A tyrosine stands between two leucines on a helix of the target, offering its broad ring to anything that lies alongside. The target is a WXG100 family type VII secretion protein from Bacillales, or possibly one domain of it, and the binder is a 63-residue minibinder with two helices joined by a loop. The structures and changes in binding described here all come from computation, with none measured.

Target sequence: MGINVGEAVRQANKLENYADNLRVANNSLESLQSTLNSAWQADEMVYVNRAINEINKDLLNIVNQLNKVESQIVSTAYEIKREEEREKAEREAAERAKEEAARKR

Starting binder: MSEAKRYARRVVKALKKTLETINENLDETIEELPDEDPKEELRAIQRMLDRLMERAEELDDAA

Backbone model:
Amino acid sequence: MGINVGEAVRQANKLENYADNLRVANNSLESLQSTLNSAWQADEMVYVNRAINEINKDLLNIVNQLNKVESQIVSTAYEIKREEEREKAEREAAERAKEEAARKR
Amino acid sequence: MSEAKRYARRVVKALKKTLETINENLDETIEELPDEDPKEELRAIQRMLDRLMERAEELDDAA
Repeated sequence: MGINVGEAVRQANKLENYADNLRVANNSLESLQSTLNSAWQADEMVYVNRAINEINKDLLNIVNQLNKVESQIVSTAYEIKREEEREKAEREAAERAKEEAARKR
Repeated sequence: MSEAKRYARRVVKALKKTLETINENLDETIEELPDEDPKEELRAIQRMLDRLMERAEELDDAA
């Protein structure tokens, strides 16, 4: 059966929502950092800050990759749809040509 | 001190839940996609989510 662009777009939109959820998590970790830096001794904060920074770096990398895959899914779905429409148009043109040829005989 | 530690544990718990939920939802997305190329990239993202979960658990243990 032909490609369902609507379904592909819906799946891609889910990836955007997941990326947004990870951005919220990143914001929460930054707020935690700010709170802890105000409340704790410097020695305790060195390890925790480093761990949070590493987690946030990974979160943002995943966000970027989700957005990239989202774009690829949408682009591929439309490309497949255009090819299907082109093939259908070619079949319909061939059918009309056969009908016209039959009438001229 | 104790208040800050509890706050940190709540944030880390929410992070772990988010990672788990996204990883599970990606299984559904992978199943529905017709083309193999995006599926492999999504599986790579799942592996990154698994690694990030391990880091979150290490932070949780330290807190």

That tyrosine is the target's Tyr18, against which the binder rests Ile22, Asn25 and Leu26. The binder's first helix also covers target Leu29 and Leu32, while its second runs along target Ile73, Val69, Ile62 and Ile55. Each mutant is made from the running best and compared with it.

## Mutant 1

What happens when L15I/L49I puts an isoleucine in each helix?

Result: Predicted affinity falls. Binder residue 15 leaves target Leu59 for Leu29, while residue 49 stays on target Ile62. Isoleucine branches closer to the backbone than leucine, which may alter the fit at 15, though neither swap is tested alone. The starting design remains the running best.

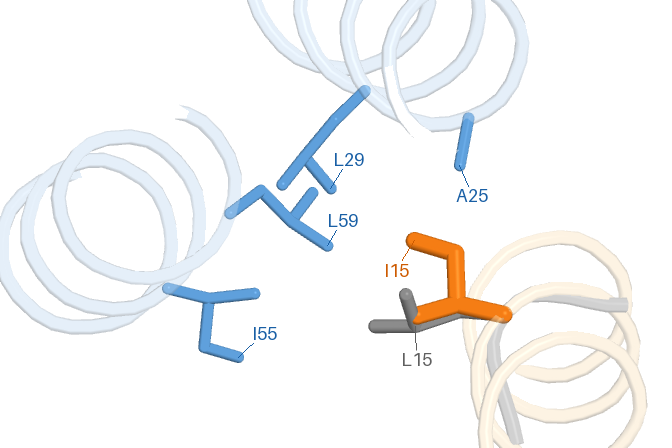
L15I near target Ala25, Leu29, Ile55 and Leu59, with the old side chain gray, the new one orange and target residues blue. Only one of the repeated predictions is pictured each time, with dashes for its possible hydrogen bonds; the text follows the consensus of the predictions, so the two can differ.

## Mutant 2

How does A8L/T29V, which adds nonpolar surface to the first helix, fare?

Result: It scores above the running best. Binder Leu8 meets target Leu32 as alanine did, but with a larger side chain. Binder Val29 gives up threonine's hydrogen bond to target Gln11 and lies against Lys14 and Leu15. Added hydrophobic contact plausibly outweighs the lost bond. Both swaps are carried forward.

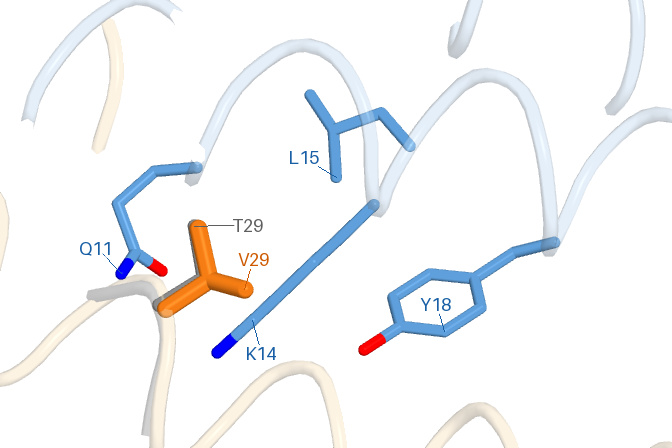
T29V with target Gln11, Lys14, Leu15 and Tyr18.

## Mutant 3

What follows when K5W/L52F gives each helix an aromatic ring?

Result: The pair is computed to be strongly unfavorable. Binder residue 5 moves from target Trp40 to Tyr47 and Val48, and Phe52 keeps target Ile55 and Asp58 but loses Leu59. Binder Leu8 also shifts from target Leu32 to Ile52, suggesting that the added bulk displaces the start of the first helix.

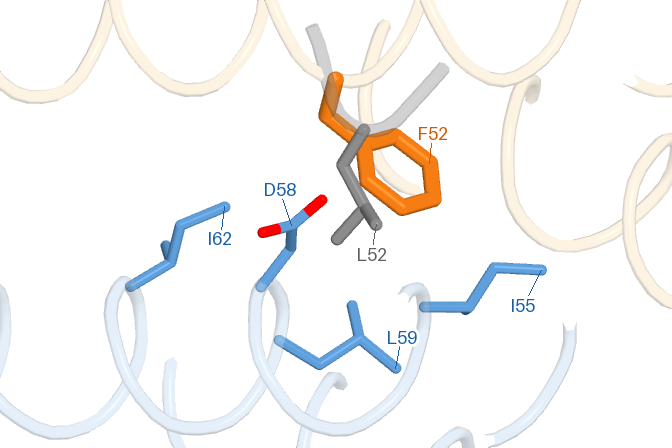
L52F with target Ile55, Asp58, Leu59 and Ile62.

## Mutant 4

What does E32T/L52I do, with one swap late in each helix?

Result: Predicted affinity holds about level. Binder Thr32 removes a negative charge beside target Glu7 and touches both Glu7 and Gln11. Binder Ile52 keeps target Asp58 and Leu59 but loses Ile55. The effects may be small or may cancel, and the running best stands.

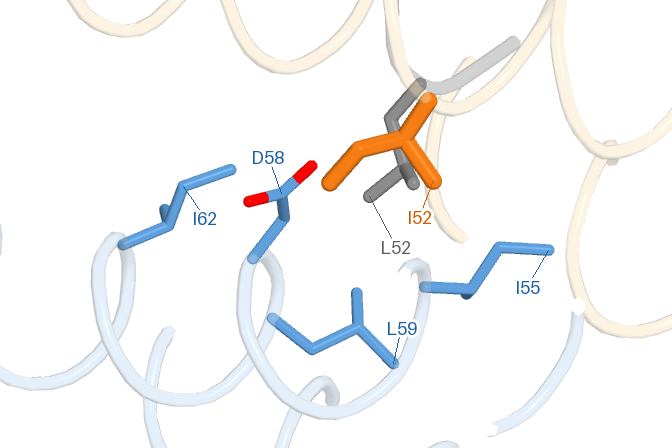
L52I with target Ile55, Asp58, Leu59 and Ile62.

## Mutant 5

How does the second helix respond to L49I/R55K?

Result: The mutant scores about even with the running best. Binder Ile49 still meets target Ile62. Binder Arg55 pairs with target Glu54 and Asp58 and leans on Ile55, whereas lysine keeps only the Asp58 salt bridge, which may be enough. Neither swap is kept.

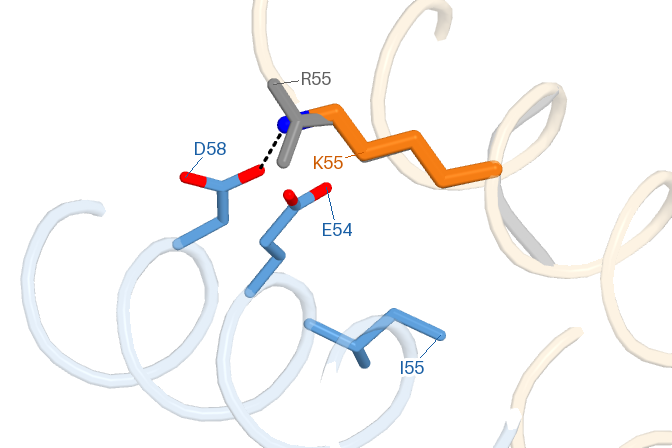
R55K with target Glu54, Ile55 and Asp58.

## Mutant 6

Where does L15M/E32S leave the first helix?

Result: Predicted binding is essentially unchanged. Binder Met15 trades target Leu59 for Leu29 and Ile55, its flexible chain staying among nonpolar neighbors. Binder Ser32 hydrogen-bonds to target Gln11 and ends the like-charge pairing with Glu7. Once again, removing that charge brings no evident gain, and the running best stays.

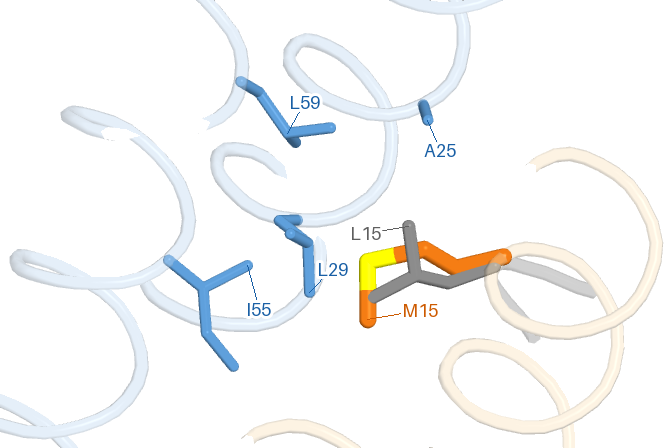
L15M with target Ala25, Leu29, Ile55 and Leu59.

## Mutant 7

What comes of I22M/L33D, which alters the first helix and the loop?

Result: It is predicted to bind worse. Binder Met22 retains target Tyr18 and Leu22. In the loop, Leu33 lies against target Gln11 and Ile73, but aspartate only grazes Gln11. A short, charged side chain covers Ile73 poorly, a plausible cost, though the methionine may contribute.

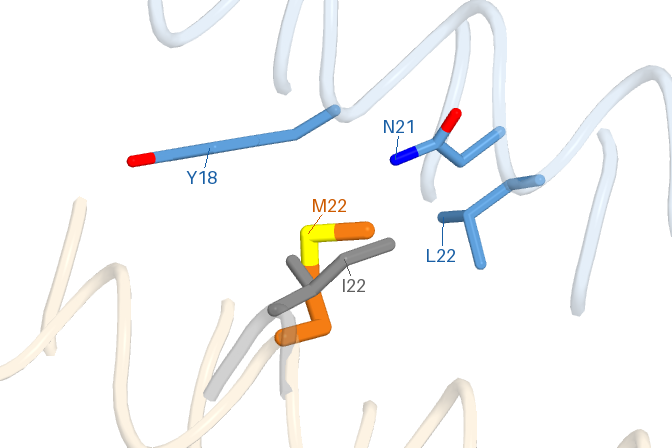
I22M with target Tyr18, Asn21 and Leu22.

## Mutant 8

How does the first helix take the arginine and glycine of L15R/N25G?

Result: Predicted affinity falls sharply. Binder Arg15 leaves target Leu59 for Ala25 and Leu29 and hydrogen-bonds to Ser28, while binder Val11 loses Ser28 and Leu29. Gly25 all but abandons asparagine's contact with target Tyr18. A charge among nonpolar residues and a helix-loosening glycine could each be costly.

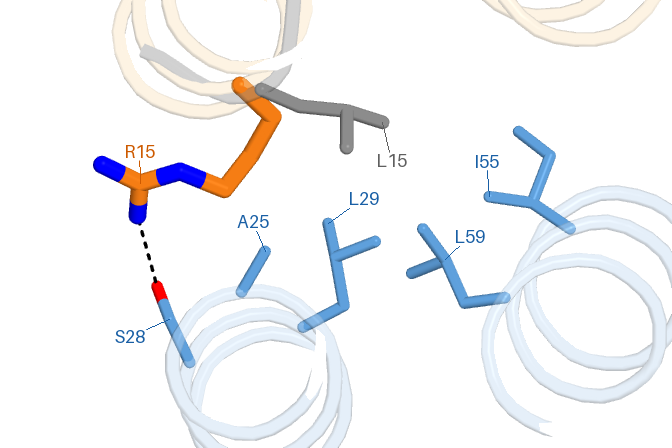
L15R with target Ala25, Ser28, Leu29, Ile55 and Leu59.

## Mutant 9

What is the effect of L8E/I22L, both in the first helix?

Result: The mutant scores far below the running best. Binder residue 8 still touches target Leu32, and residue 22 still touches target Tyr18 and Leu22, so the contacts explain little. A carboxylate pressed against Leu32 may be the problem, but the new shape at 22 could matter too.

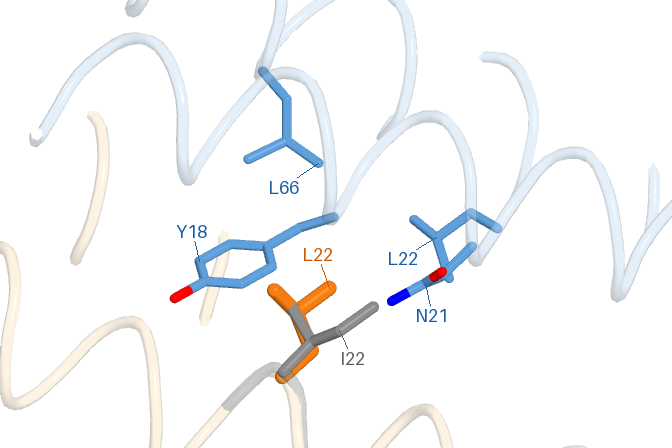
I22L with target Tyr18, Asn21, Leu22 and Leu66.

## Mutant 10

What if I22V/L42F shrinks a side chain in one helix and enlarges one in the other?

Result: The combination is computed to be very unfavorable. Binder Val22 keeps target Tyr18 and Leu22 with one carbon fewer. Binder Phe42 adds target Ile73 to leucine's partners, Leu15 and Val69, but binder Pro38 loses Ile73. The ring may be crowding its neighbor out.

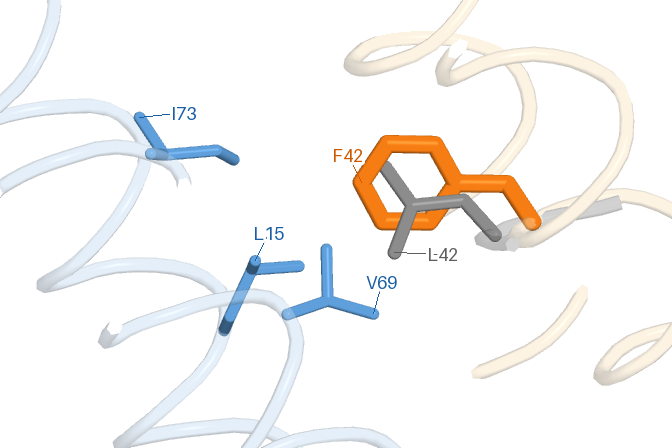
L42F with target Leu15, Val69 and Ile73.

## Mutant 11

How does I22W/D35S, a tryptophan in the first helix and a serine in the loop, compare?

Result: It is predicted to bind much worse. Binder Trp22 meets target Tyr18 and Leu22 as isoleucine does, while binder Thr18 loses target Asn21. Residue 35 only brushes target Thr76 before and after. The large ring may fit poorly, although the contacts show no clear cause.

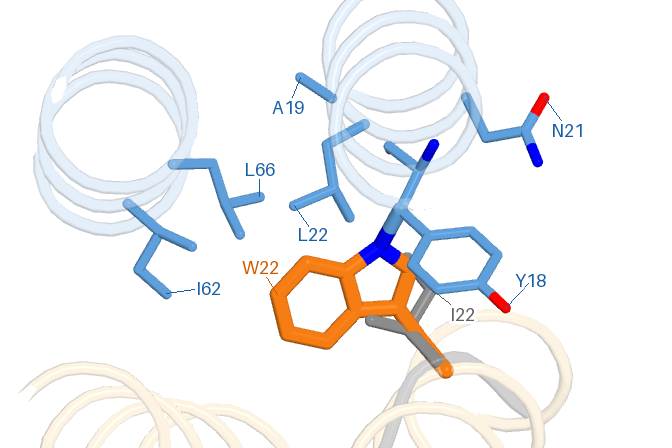
I22W with target Tyr18, Ala19, Asn21, Leu22, Ile62 and Leu66.

## Mutant 12

What does I22Q/L26I do to neighboring turns of the first helix?

Result: Predicted affinity hardly moves. Binder Gln22 keeps target Tyr18 and Leu22 and adds a hydrogen bond to Asn21, while Ile26 stays on Tyr18. That bond may repay the cost of a polar group here, so position 22 need not be strictly hydrophobic. The running best is retained.

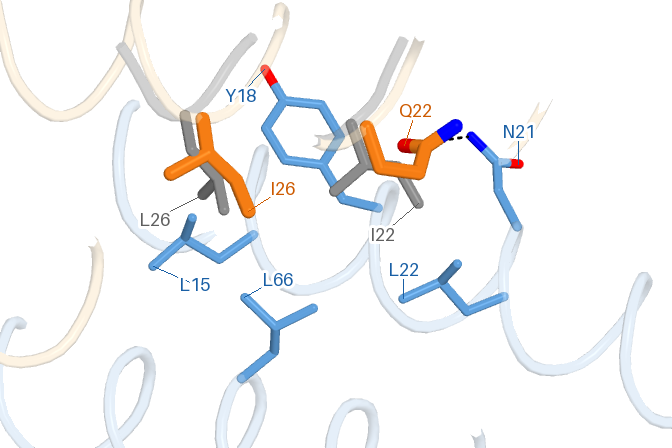
I22Q/L26I with target Leu15, Tyr18, Asn21, Leu22 and Leu66.

## Mutant 13

What happens when L33F/E41W places rings in the loop and early in the second helix?

Result: It scores well below the running best. Beforehand, binder Leu33 touches target Gln11 and Ile73, and binder Glu41 touches Val69. The mutant cannot be placed reliably on the target, so its contacts are unknown and crowding is only a guess.

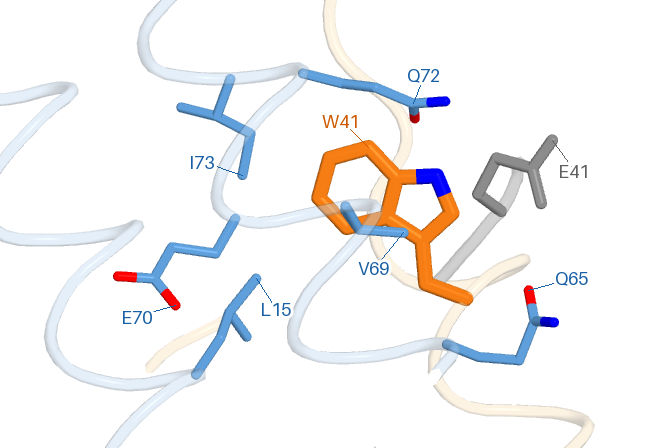
E41W, with the mutant laid onto the earlier design's pose, near target Leu15, Gln65, Val69, Glu70, Gln72 and Ile73.

## Mutant 14

How does L59Q/A62P, near the binder's C-terminus, turn out?

Result: The pair is computed to be unfavorable. Binder Gln59 gives up leucine's contact with target Val48 and only skims Tyr47 and Ala51. Pro62 loses alanine's contact with Tyr47, and binder Tyr7 and Leu8 come off target Leu32. A polar side chain and a helix-breaking proline may together unseat this end of the binder.

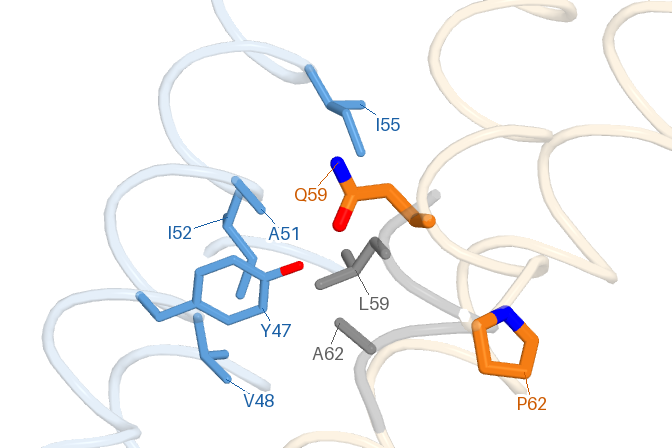
L59Q/A62P with target Tyr47, Val48, Ala51, Ile52 and Ile55.

## Mutant 15

What does D35S/P38L do where the loop meets the second helix?

Result: Predicted affinity rises. Binder Pro38 touches only target Ile73, whereas leucine spreads across Gln72, Ile73 and Thr76. Residue 35 goes from brushing Thr76 to having no lasting contact. The leucine's wider reach is a plausible explanation, though it is never tested apart from the serine. Both swaps join the running best.

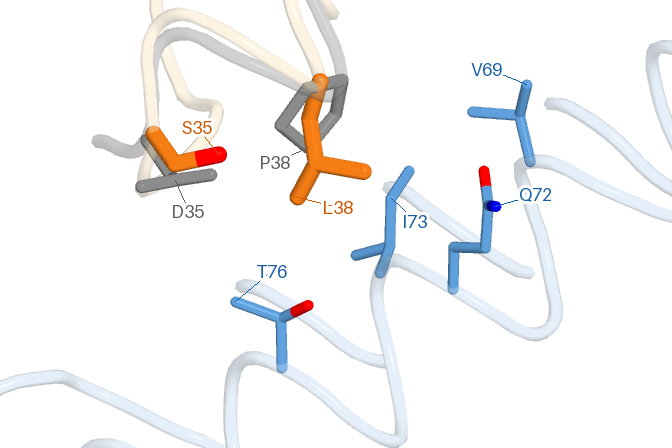
P38L/D35S with target Val69, Gln72, Ile73 and Thr76.

## Mutant 16

How does L19K/L42M, replacing a leucine in each helix, fare?

Result: It is predicted to bind far worse. Binder Leu19 lightly touches target Leu22 and Leu59, and lysine keeps neither. Binder Met42 holds target Leu15 and Val69 and adds Leu66, but binder Val29 loses Leu15. Lysine may disturb the binder's own core, or methionine may fit less snugly than leucine.

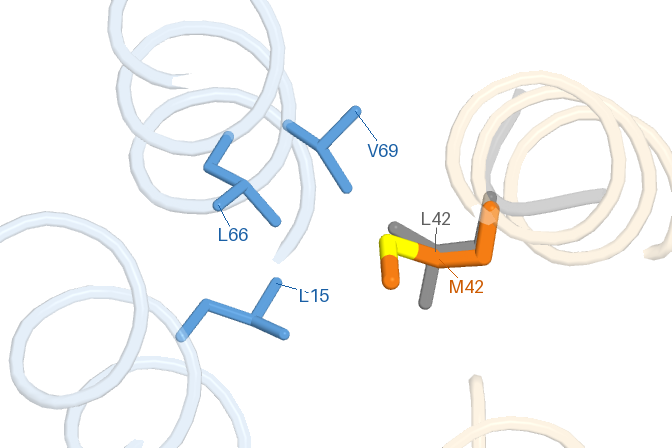
L42M with target Leu15, Leu66 and Val69.

## Mutant 17

What does I22M/L33D do now that the binder carries Ser35 and Leu38?

Result: Predicted affinity falls steeply. Binder Met22 again keeps target Tyr18 and Leu22, while Asp33 loses leucine's contact with Ile73. Binder Val29 also parts from target Lys14 and Leu15. Binder Glu32 gains a hydrogen bond to target Gln11 and a salt bridge to Lys14, apparently too little to replace the lost packing.

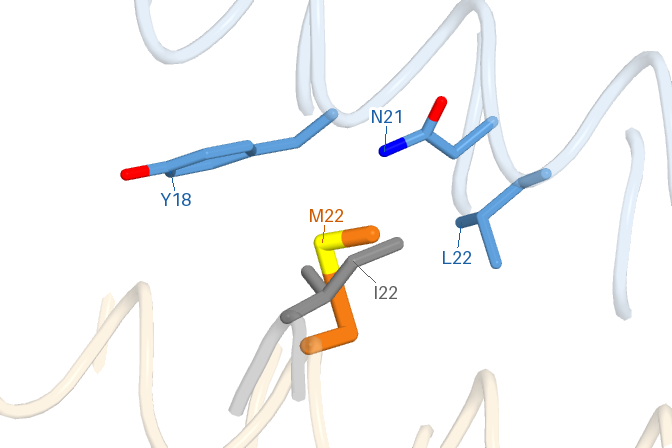
I22M with target Tyr18, Asn21 and Leu22.

## Mutant 18

What follows from E41D/L49R in the second helix?

Result: The mutant scores far below the running best. Binder Glu41 rests on target Val69, but the shorter aspartate scarcely reaches Val69 or Gln72. Binder Arg49 nearly loses target Ile62, which leucine and isoleucine both contact. Each swap thins the cover over a nonpolar residue, which probably explains the drop.

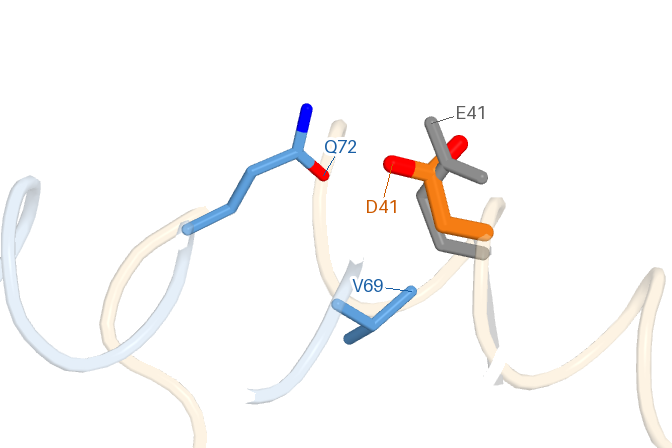
E41D with target Val69 and Gln72.

## What the predictions favor

The overall best is mutant 15, carrying A8L/T29V/D35S/P38L. It is predicted to bind far better than the starting design, and its interface is modelled with confidence.

Final binder: MSEAKRYLRRVVKALKKTLETINENLDEVIEELPSEDLKEELRAIQRMLDRLMERAEELDDAA

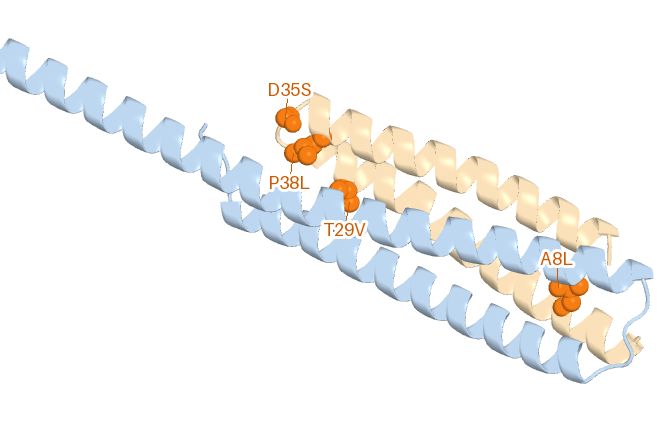
The final complex, with the target pale blue, the binder pale orange and side chains that differ from the start as orange spheres.

The predictions favor medium-sized aliphatic side chains along the target's long nonpolar surface. Both gains extend that cover: one combines binder Leu8 on target Leu32 with Val29 on target Lys14 and Leu15, and the other includes binder Leu38 across target Gln72, Ile73 and Thr76. Since swaps always come in pairs, preferences at single positions remain inferences.

In the first helix, the favored pattern keeps Val11 on target Leu29 and Leu32, leucine or methionine at 15, and Ile22, Asn25 and Leu26 around target Tyr18. Glutamine at 22, bonded to target Asn21, appears tolerated alongside Ile26. The loop keeps Leu33 on target Ile73. The second helix keeps Glu41 and Leu42 on target Val69, Ile45 on Leu66, leucine or isoleucine at 49 and 52 over Ile62 and Leu59, and Leu59 on target Val48 and Ile55. Arginine or lysine at binder position 55 pairs with target Asp58, while position 32 accepts glutamate, threonine or serine.

The predictions argue against new aromatic rings at binder positions 5, 22, 33, 41, 42 and 52, and against charges replacing the leucines at 8, 15, 19, 33 and 49. They also disfavor the mutants that put glycine at 25 or proline at 62, or that trade nonpolar packing for extra polar bonds at the edge of the site.